Biochemist: A lysine on the target, NAD kinase from Syntrophomonas wolfei subsp. wolfei, sits among the tyrosines of an antibody Fv. I call the antibody's heavy and light chains HC and LC, numbering each sequentially.

The target sequence is: MKIILVNNRFKENTEKKAQEIAGQLSALNVEVIIDNGLDEPYAGTVDFIMVLGGDGTMLRAARRYGQRAIPVLGVNMGTVGFLSNIEINELAEYLPLILREEYSLEARMMLEVAVFQQQSLLTRVFCLNELLLRSNSPRMLSFALEISGQKLEPYRGDGLIVSTTTGSTAYSLSAGGPIADPQLDAFIVTPVASHIINKRPLVVSPEREISLHLLEEREAIIGIDGQIKMDFGAENRVLIKRAPHPLLMVNLKAKPFFTSIDRSLQRQ

The starting antibody is: VH: QVQLVQSGAEVKKPGASVKVSCKGSGYTFTGYYMYWVRQAPGQGLEWIGVINPDSGGTTYNQKFKDRATMTVDKSISTAYMELSRLRSDDTAVYYCARVTDYEIYSGYFDLWGQGTLVTVSS VL: DIVMTQSPDSLAVSLGERATINCKSSQSVLYDSNNKNYLTWYQQKPGQPPKLLIYWASTRESGVPDRFSGSGSGTDFTLTISSLQAEDVAVYHCQQYYSTPLTFGQGTKLEIK

In silico complex, binder last:
Amino acid sequence: MKIILVNNRFKENTEKKAQEIAGQLSALNVEVIIDNGLDEPYAGTVDFIMVLGGDGTMLRAARRYGQRAIPVLGVNMGTVGFLSNIEINELAEYLPLILREEYSLEARMMLEVAVFQQQSLLTRVFCLNELLLRSNSPRMLSFALEISGQKLEPYRGDGLIVSTTTGSTAYSLSAGGPIADPQLDAFIVTPVASHIINKRPLVVSPEREISLHLLEEREAIIGIDGQIKMDFGAENRVLIKRAPHPLLMVNLKAKPFFTSIDRSLQRQ
Amino acid sequence: QVQLVQSGAEVKKPGASVKVSCKGSGYTFTGYYMYWVRQAPGQGLEWIGVINPDSGGTTYNQKFKDRATMTVDKSISTAYMELSRLRSDDTAVYYCARVTDYEIYSGYFDLWGQGTLVTVSS
Amino acid sequence: DIVMTQSPDSLAVSLGERATINCKSSQSVLYDSNNKNYLTWYQQKPGQPPKLLIYWASTRESGVPDRFSGSGSGTDFTLTISSLQAEDVAVYHCQQYYSTPLTFGQGTKLEIK
């Protein structure tokens, strides 16, 4: 059995804990690859991914490994979020179940984001929470939103969020989007503007294609999961689809989403 | 070993073109953005552009957009930068450099080629 | 374009003493969503390509000695060498990667006094 341990050595002081867990797994004849975010993603075949840390570390793991259809377990290291399943002090209790593959999986939709310069693909990236289009200057954006070829009336304001249901409790919520059950597959399209009175958040079928482009020359940014930033200008277009594979989140311990909402949001 | 190896020094006349190559080895060539940067004698570093070696997609510094062409042959893990209509102020060391792809447009360079001196003189 | 301005243009420091190099950007390179400064420091010795020292303004690259540190946020950044060694004689460049075009400071030449 081969496992990736994902940590963030600089933010959560998880490096020592990752080494301890790797030692414990190695003593059980489990091969361990540590991914602390400093090297390229491990390219070889693995059976399981264990994420040590908060939601931010899980977001990075999802971008790196989420399209490989590998079980991913979130292990909380102190700050309660929406993406961990067990606490670090419970890991020893659940480790036998992990090794025997006695757990269920919850599929979480991901976005596939393709950014173009004219007709040429610049980049393709996957994300778990959201894409943000935002102005990079004091000036408002004028931009076009198309949903499966249907052109909506032009948007004017600070930007737009295209979120998964998992991302509904992230930046989309702050911009006025609904909280969504993460078991649903959908896009949540939320305007970011004090000036878009008639533009409401949209909940859109995951089978749709969403396209964004600027209608005039402005400096803008594409943000991915609040962690990746890309320049976006009048010659660019972004296409957003449901990713080919969902993130497969391991469920060892019941985590009641609706009863934990207030506690989890207060920690944001 | 992980490295970027560039083509040798070139001497060109004004109005000519130059094509510099950069071969990557020891890593997944298509997994990293490839950047081109130059350094004129006694001057600072200047970004020329970036290419996605998997898709061939490019972004150029506007200063070079009309004269620079970046390409990739991924079958031999080699990037190219061609600069046309050379002027004497194009005399510089030209570098290729890579950045990790998990940080889209992060633009800092953990690996550099050795540099290619291009001299443009009458 | 984001203009990067280093100071001083050259600096002479005695062995074992502290060296301080400043870099200012014409606009903020801090991305509020991830709270990261998109700023990098390179060391460049004669006839060699630049070598990565510091990224995200304050994170040392693997293998870079502890005497090198980066600090600052927004528009004002500092590279500090706490105890200058002979092998630290080089030109030091800051670079922003907040937006394209990517831009570099003009460089600071560091010498032994």

How do they meet?

Structural biologist: Every structure and outcome here is a computed prediction, with no binding measurement behind it. That lysine is target Lys229, flanked by LC Tyr31, Tyr38 and Tyr98. HC Tyr105 rests against target Leu122 and Met230, while LC Asp32 forms a salt bridge with target Arg134.

Biochemist: What happens with HC S106Y/LC T59Y?

Structural biologist: This candidate ranks far better and becomes the working design. In CDR-H3, Ser106 has no lasting contact, whereas tyrosine reaches target Met230 and Asp231. In CDR-L2, both threonine and tyrosine lie against target Phe10. The rings plausibly bury more surface, but neither change can take the credit alone.

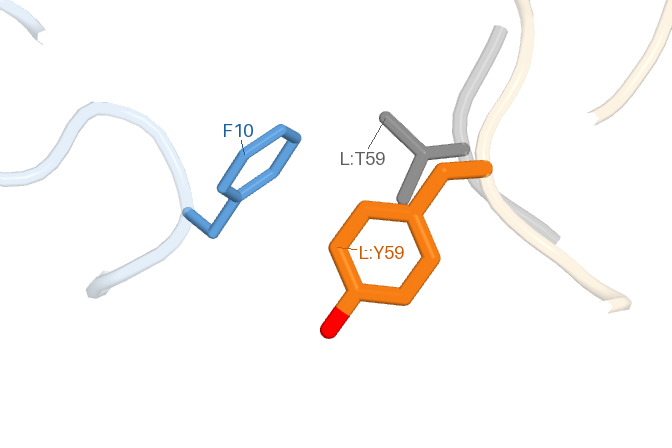
LC T59Y beside target Phe10, with the old side chain gray, the new one orange and the target blue. The close-ups each come from a single predicted structure, whose polar contacts are dashed; only those that persist from model to model count as bonds in the text.

Biochemist: And HC Y102W on top of that?

Structural biologist: It ranks about the same, so Tyr102 stays. Either CDR-H3 ring leans on target Pro41. Salt bridges appear from HC Asp101 and Glu103 to target Arg60, with no evident benefit.

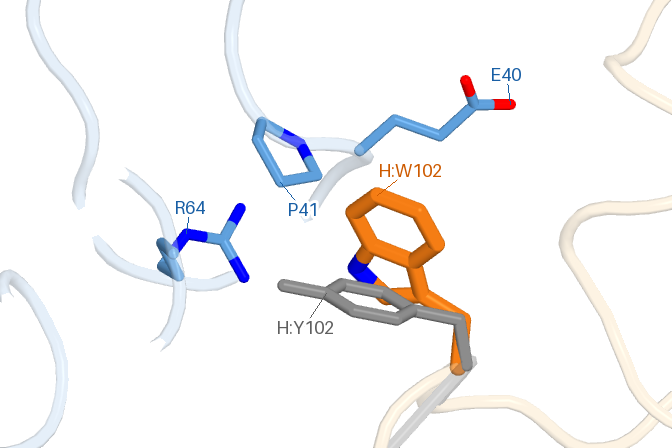
HC Y102W with target Glu40, Pro41 and Arg64.

Biochemist: What about LC D32Y/N34Q?

Structural biologist: That is expected to be a far weaker binder, and it is dropped. In the working design's CDR-L1, Asp32 pairs with target Arg134 and Asn34 hydrogen-bonds to the backbone of target Gln227. The altered antibody cannot be placed reliably, so its contacts are unknown. Added bulk may disturb this loop's fit, but the two changes cannot be separated.

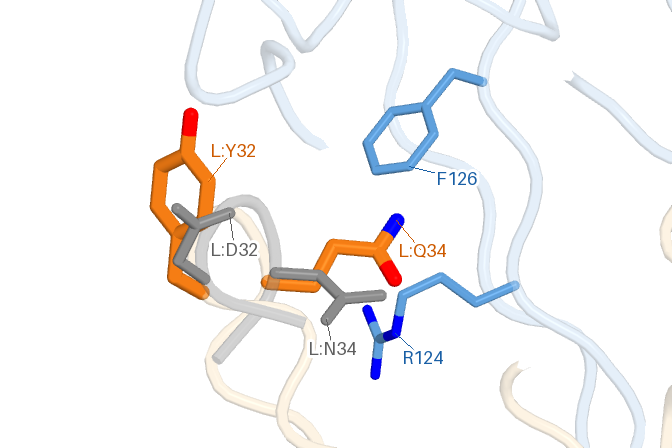
LC D32Y/N34Q with target Arg124 and Phe126, the old binder superimposed on the new pose.

Biochemist: How does HC V99G/D101E/Y106L/G107D fare?

Structural biologist: It comes out roughly level and is not kept. HC positions 99, 101 and 107 make no persistent contact before or after. Leu106 covers target Met230 and Asp231 as tyrosine does, and also meets Lys229, hinting that this spot may not require an aromatic ring.

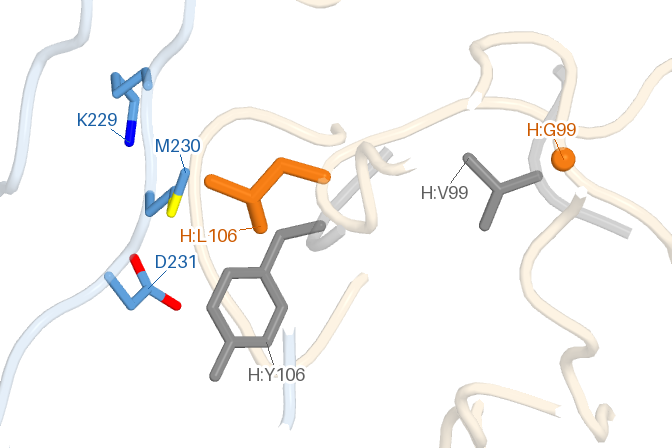
HC V99G/Y106L with target Lys229, Met230 and Asp231.

Biochemist: What does LC N34D do alone?

Structural biologist: The ranking hardly moves, and Asn34 remains. Aspartate loses the hydrogen bond to the target Gln227 backbone and only grazes that residue and Gly226. Meanwhile, LC Ser33 gains hydrogen bonds to target Arg134 and Tyr171, which may compensate.

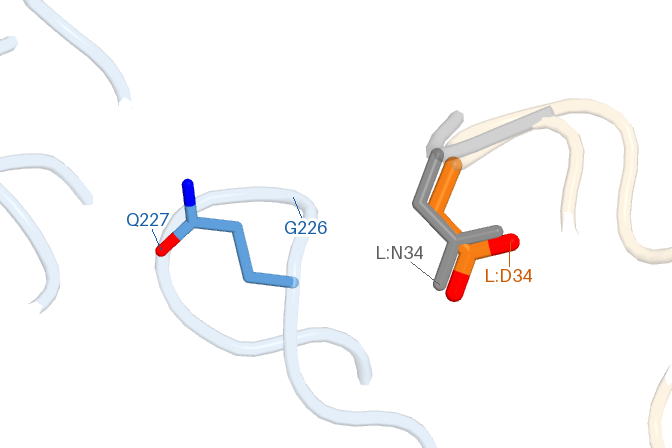
LC N34D beside target Gly226 and Gln227.

Biochemist: And HC Y106L/LC S33Y?

Structural biologist: This pair ranks slightly better, and both changes enter the working design. LC Ser33 touches target Gly226; tyrosine spreads across Leu132, Arg134 and Tyr171, with its backbone hydrogen-bonded to Tyr171. HC Leu106 keeps target Met230 but loses Asp231 here. The broader CDR-L1 contact is a plausible source of the gain, though no candidate isolates it.

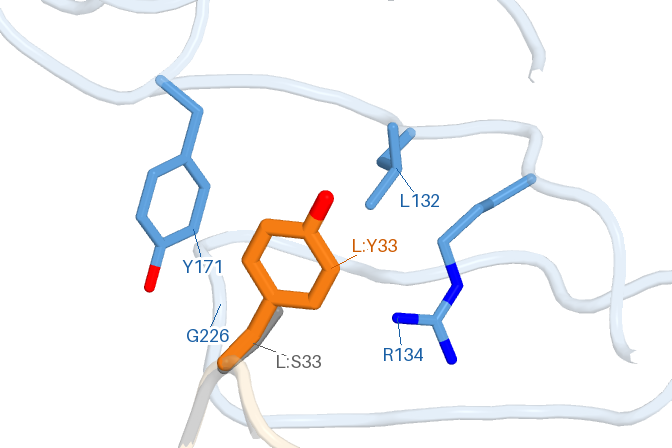
LC S33Y with target Leu132, Arg134, Tyr171 and Gly226.

Biochemist: What comes of HC Y33W/T100R/Y102F?

Structural biologist: Predicted binding is essentially unchanged, so the working design stands. In CDR-H1, Tyr33 hydrogen-bonds to target Thr123 and the Leu122 backbone, whereas tryptophan simply lies against them. HC Arg100 reaches the backbone of target Leu38, which threonine does not, and Phe102 retains the contacts with target Glu40 and Pro41. Gains and losses may cancel.

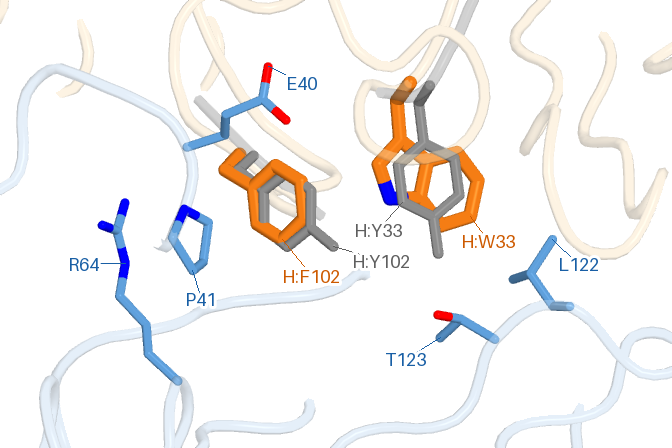
HC Y33W/Y102F with target Glu40, Pro41, Arg64, Leu122 and Thr123.

Biochemist: Suppose the combination is HC Y33W/I104T?

Structural biologist: It ranks on a par with the working design, and neither change is taken up. Tryptophan again trades hydrogen bonds for packing. HC Thr104 preserves isoleucine's contact with target Ile228 and adds a hydrogen bond to the Lys229 backbone, but the pair shows no net advantage.

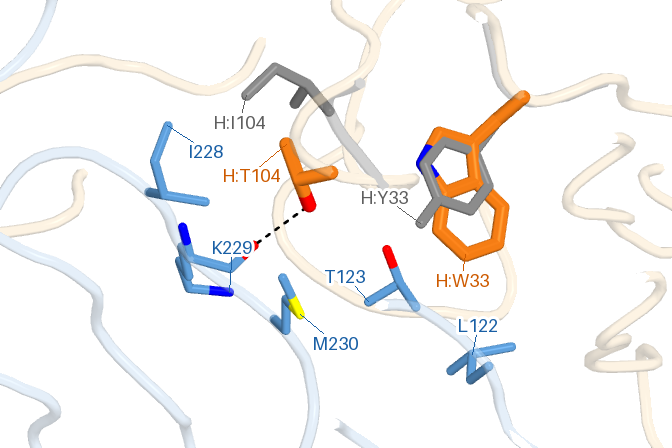
HC Y33W/I104T with target Leu122, Thr123, Ile228, Lys229 and Met230.

Biochemist: What about LC D32E?

Structural biologist: There is no appreciable difference in rank, so Asp32 stays. Glutamate forms the same salt bridge with target Arg134, suggesting that the site accommodates either length of acidic side chain.

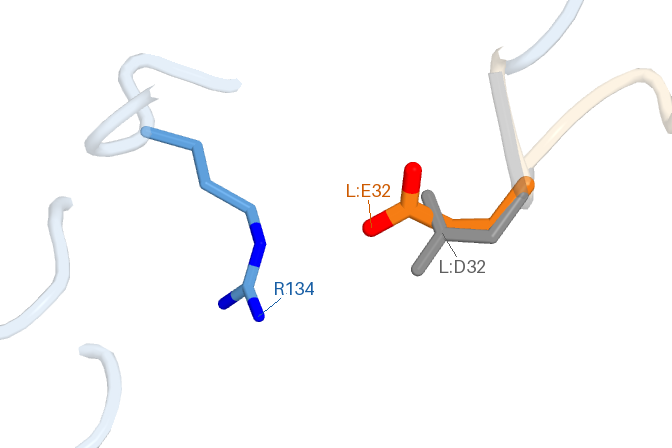
LC D32E beside target Arg134.

Biochemist: How about HC L106W with LC Y33F/Y55E?

Structural biologist: This candidate ranks much the same and is set aside. HC Trp106 gives up leucine's contact with target Met230 and merely brushes Lys229, so extra size does not guarantee extra packing. LC Phe33 covers the patch that tyrosine occupies. In the LC framework, Glu55 keeps tyrosine's contact with target Phe10 and adds a salt bridge to Arg9.

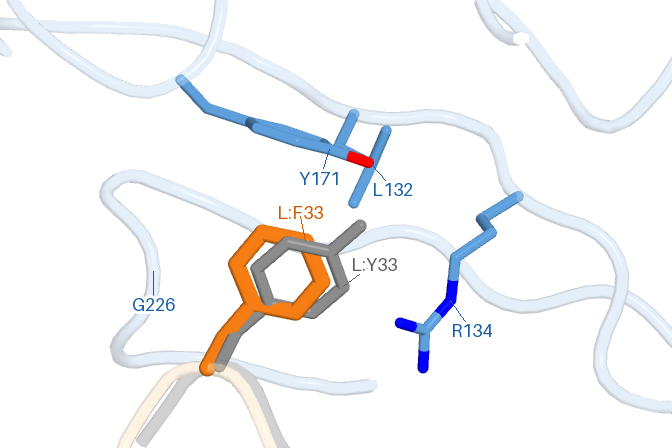
LC Y33F with target Leu132, Arg134, Tyr171 and Gly226.

Biochemist: And HC T59K/I104T/L111I?

Structural biologist: It is expected to be a slightly stronger binder and becomes the working design. In CDR-H2, Thr59 scarcely reaches target Gln117 and Leu122; the longer lysine lies along both and forms a salt bridge with Asp231. HC Thr104 again keeps target Ile228 and bonds to the Lys229 backbone. HC position 111 has no stable contact either way. The added polar contacts may help, although the gain belongs to the group.

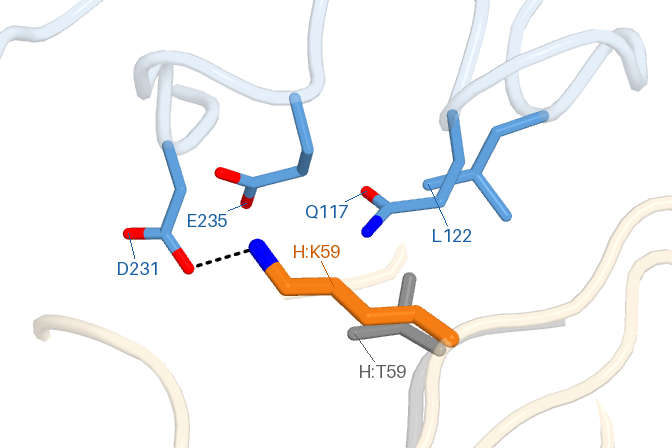
HC T59K with target Gln117, Leu122, Asp231 and Glu235.

Biochemist: What does LC N34D do in this setting?

Structural biologist: Once more the rank holds about steady, and asparagine is retained. Aspartate forfeits the bond to the target Gln227 backbone, leaving only a glancing contact. With similar results in two backgrounds, that bond looks dispensable.

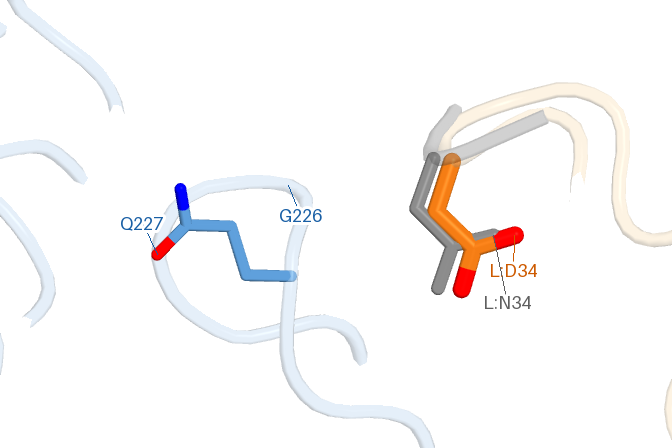
LC N34D near target Gly226 and Gln227.

Biochemist: Where does HC G31N/T100R land?

Structural biologist: About level with the working design, which carries on unaltered. Neither original residue has a lasting contact, while Asn31 hydrogen-bonds to target Glu40 and Arg100 to the target Leu38 backbone. Elsewhere, LC Asp32 loses its salt bridge with target Arg134, perhaps offsetting the additions.

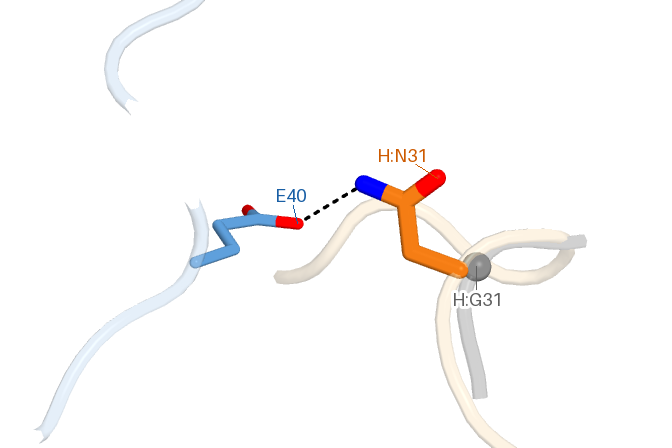
HC G31N beside target Glu40.

Biochemist: What of HC V99G/Y102F?

Structural biologist: It ranks neither clearly better nor worse and is not adopted. HC position 99 still makes no stable contact. Phe102 keeps target Pro41 but loses tyrosine's packing and hydrogen bond with Arg64, and the HC Lys59 salt bridge also disappears. The contacts do not explain why this costs so little.

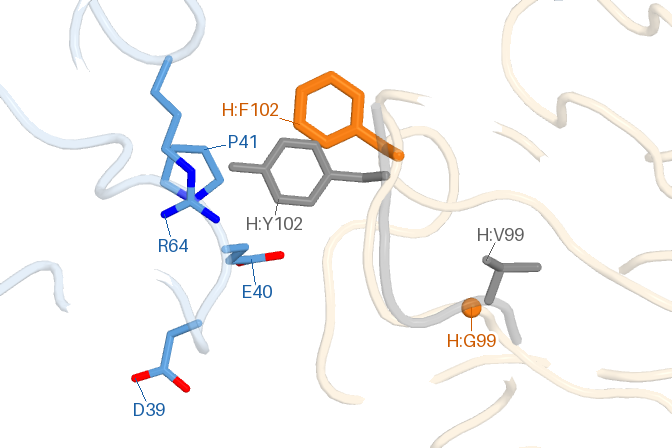
HC V99G/Y102F with target Asp39, Glu40, Pro41 and Arg64.

Biochemist: And HC T28K?

Structural biologist: Expected binding is about the same, so Thr28 stays. This CDR-H1 threonine hydrogen-bonds to target Glu40 through both backbone and side chain, whereas lysine hardly meets it. Placing a positive charge near an acid does not ensure a salt bridge.

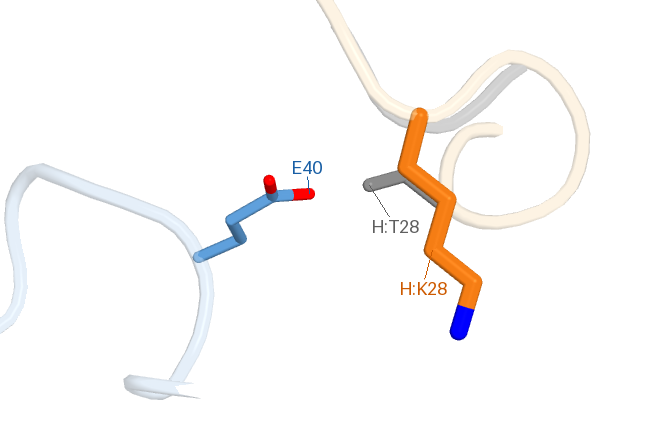
HC T28K beside target Glu40.

Biochemist: Which design comes out best overall?

Structural biologist: The one carrying HC T59K/I104T/S106L/L111I and LC S33Y/T59Y. It ranks far better than the start, and its interface is predicted with confidence.

Its sequence is: VH: QVQLVQSGAEVKKPGASVKVSCKGSGYTFTGYYMYWVRQAPGQGLEWIGVINPDSGGTKYNQKFKDRATMTVDKSISTAYMELSRLRSDDTAVYYCARVTDYETYLGYFDIWGQGTLVTVSS VL: DIVMTQSPDSLAVSLGERATINCKSSQSVLYDYNNKNYLTWYQQKPGQPPKLLIYWASYRESGVPDRFSGSGSGTDFTLTISSLQAEDVAVYHCQQYYSTPLTFGQGTKLEIK

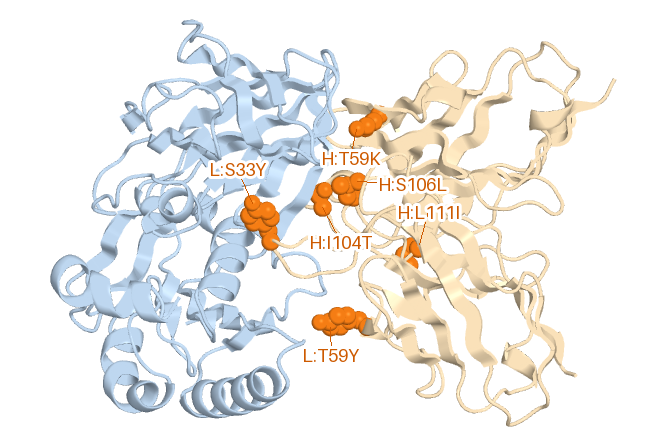
The whole final complex, with the target pale blue, the binder pale orange and side chains that differ from the start as orange spheres.

Biochemist: So what does this target want from a binder?

Structural biologist: The predictions favor close packing along the target strand from Ile228 to Asp231. LC Tyr31, Tyr38 and Tyr98 surround Lys229, HC Tyr105 covers Met230, and LC Thr100 hydrogen-bonds to Asp231. Nearby, HC Tyr33, Asn52 and Ser55 supply hydrogen bonds to target Leu121 through Thr123. Most of these binder positions are never varied, so their roles rest on the modelled contacts.

The large gain comes with bigger side chains at HC 106 and LC 59 together. Tyrosine or leucine suits the former, against target Met230, and tyrosine the latter, against target Phe10. Smaller gains accompany combinations that include an aromatic ring at LC 33, or lysine at HC 59 with threonine at HC 104.

The predictions accept either acid at LC 32, facing target Arg134, and argue strongly against LC D32Y/N34Q. Candidates with tryptophan at HC 33, 102 or 106 bring no advantage, nor do those with arginine at HC 100 reaching toward target Leu38. Individual hydrogen bonds and salt bridges often come and go without moving the rank, so a new contact alone is a poor reason to keep a change.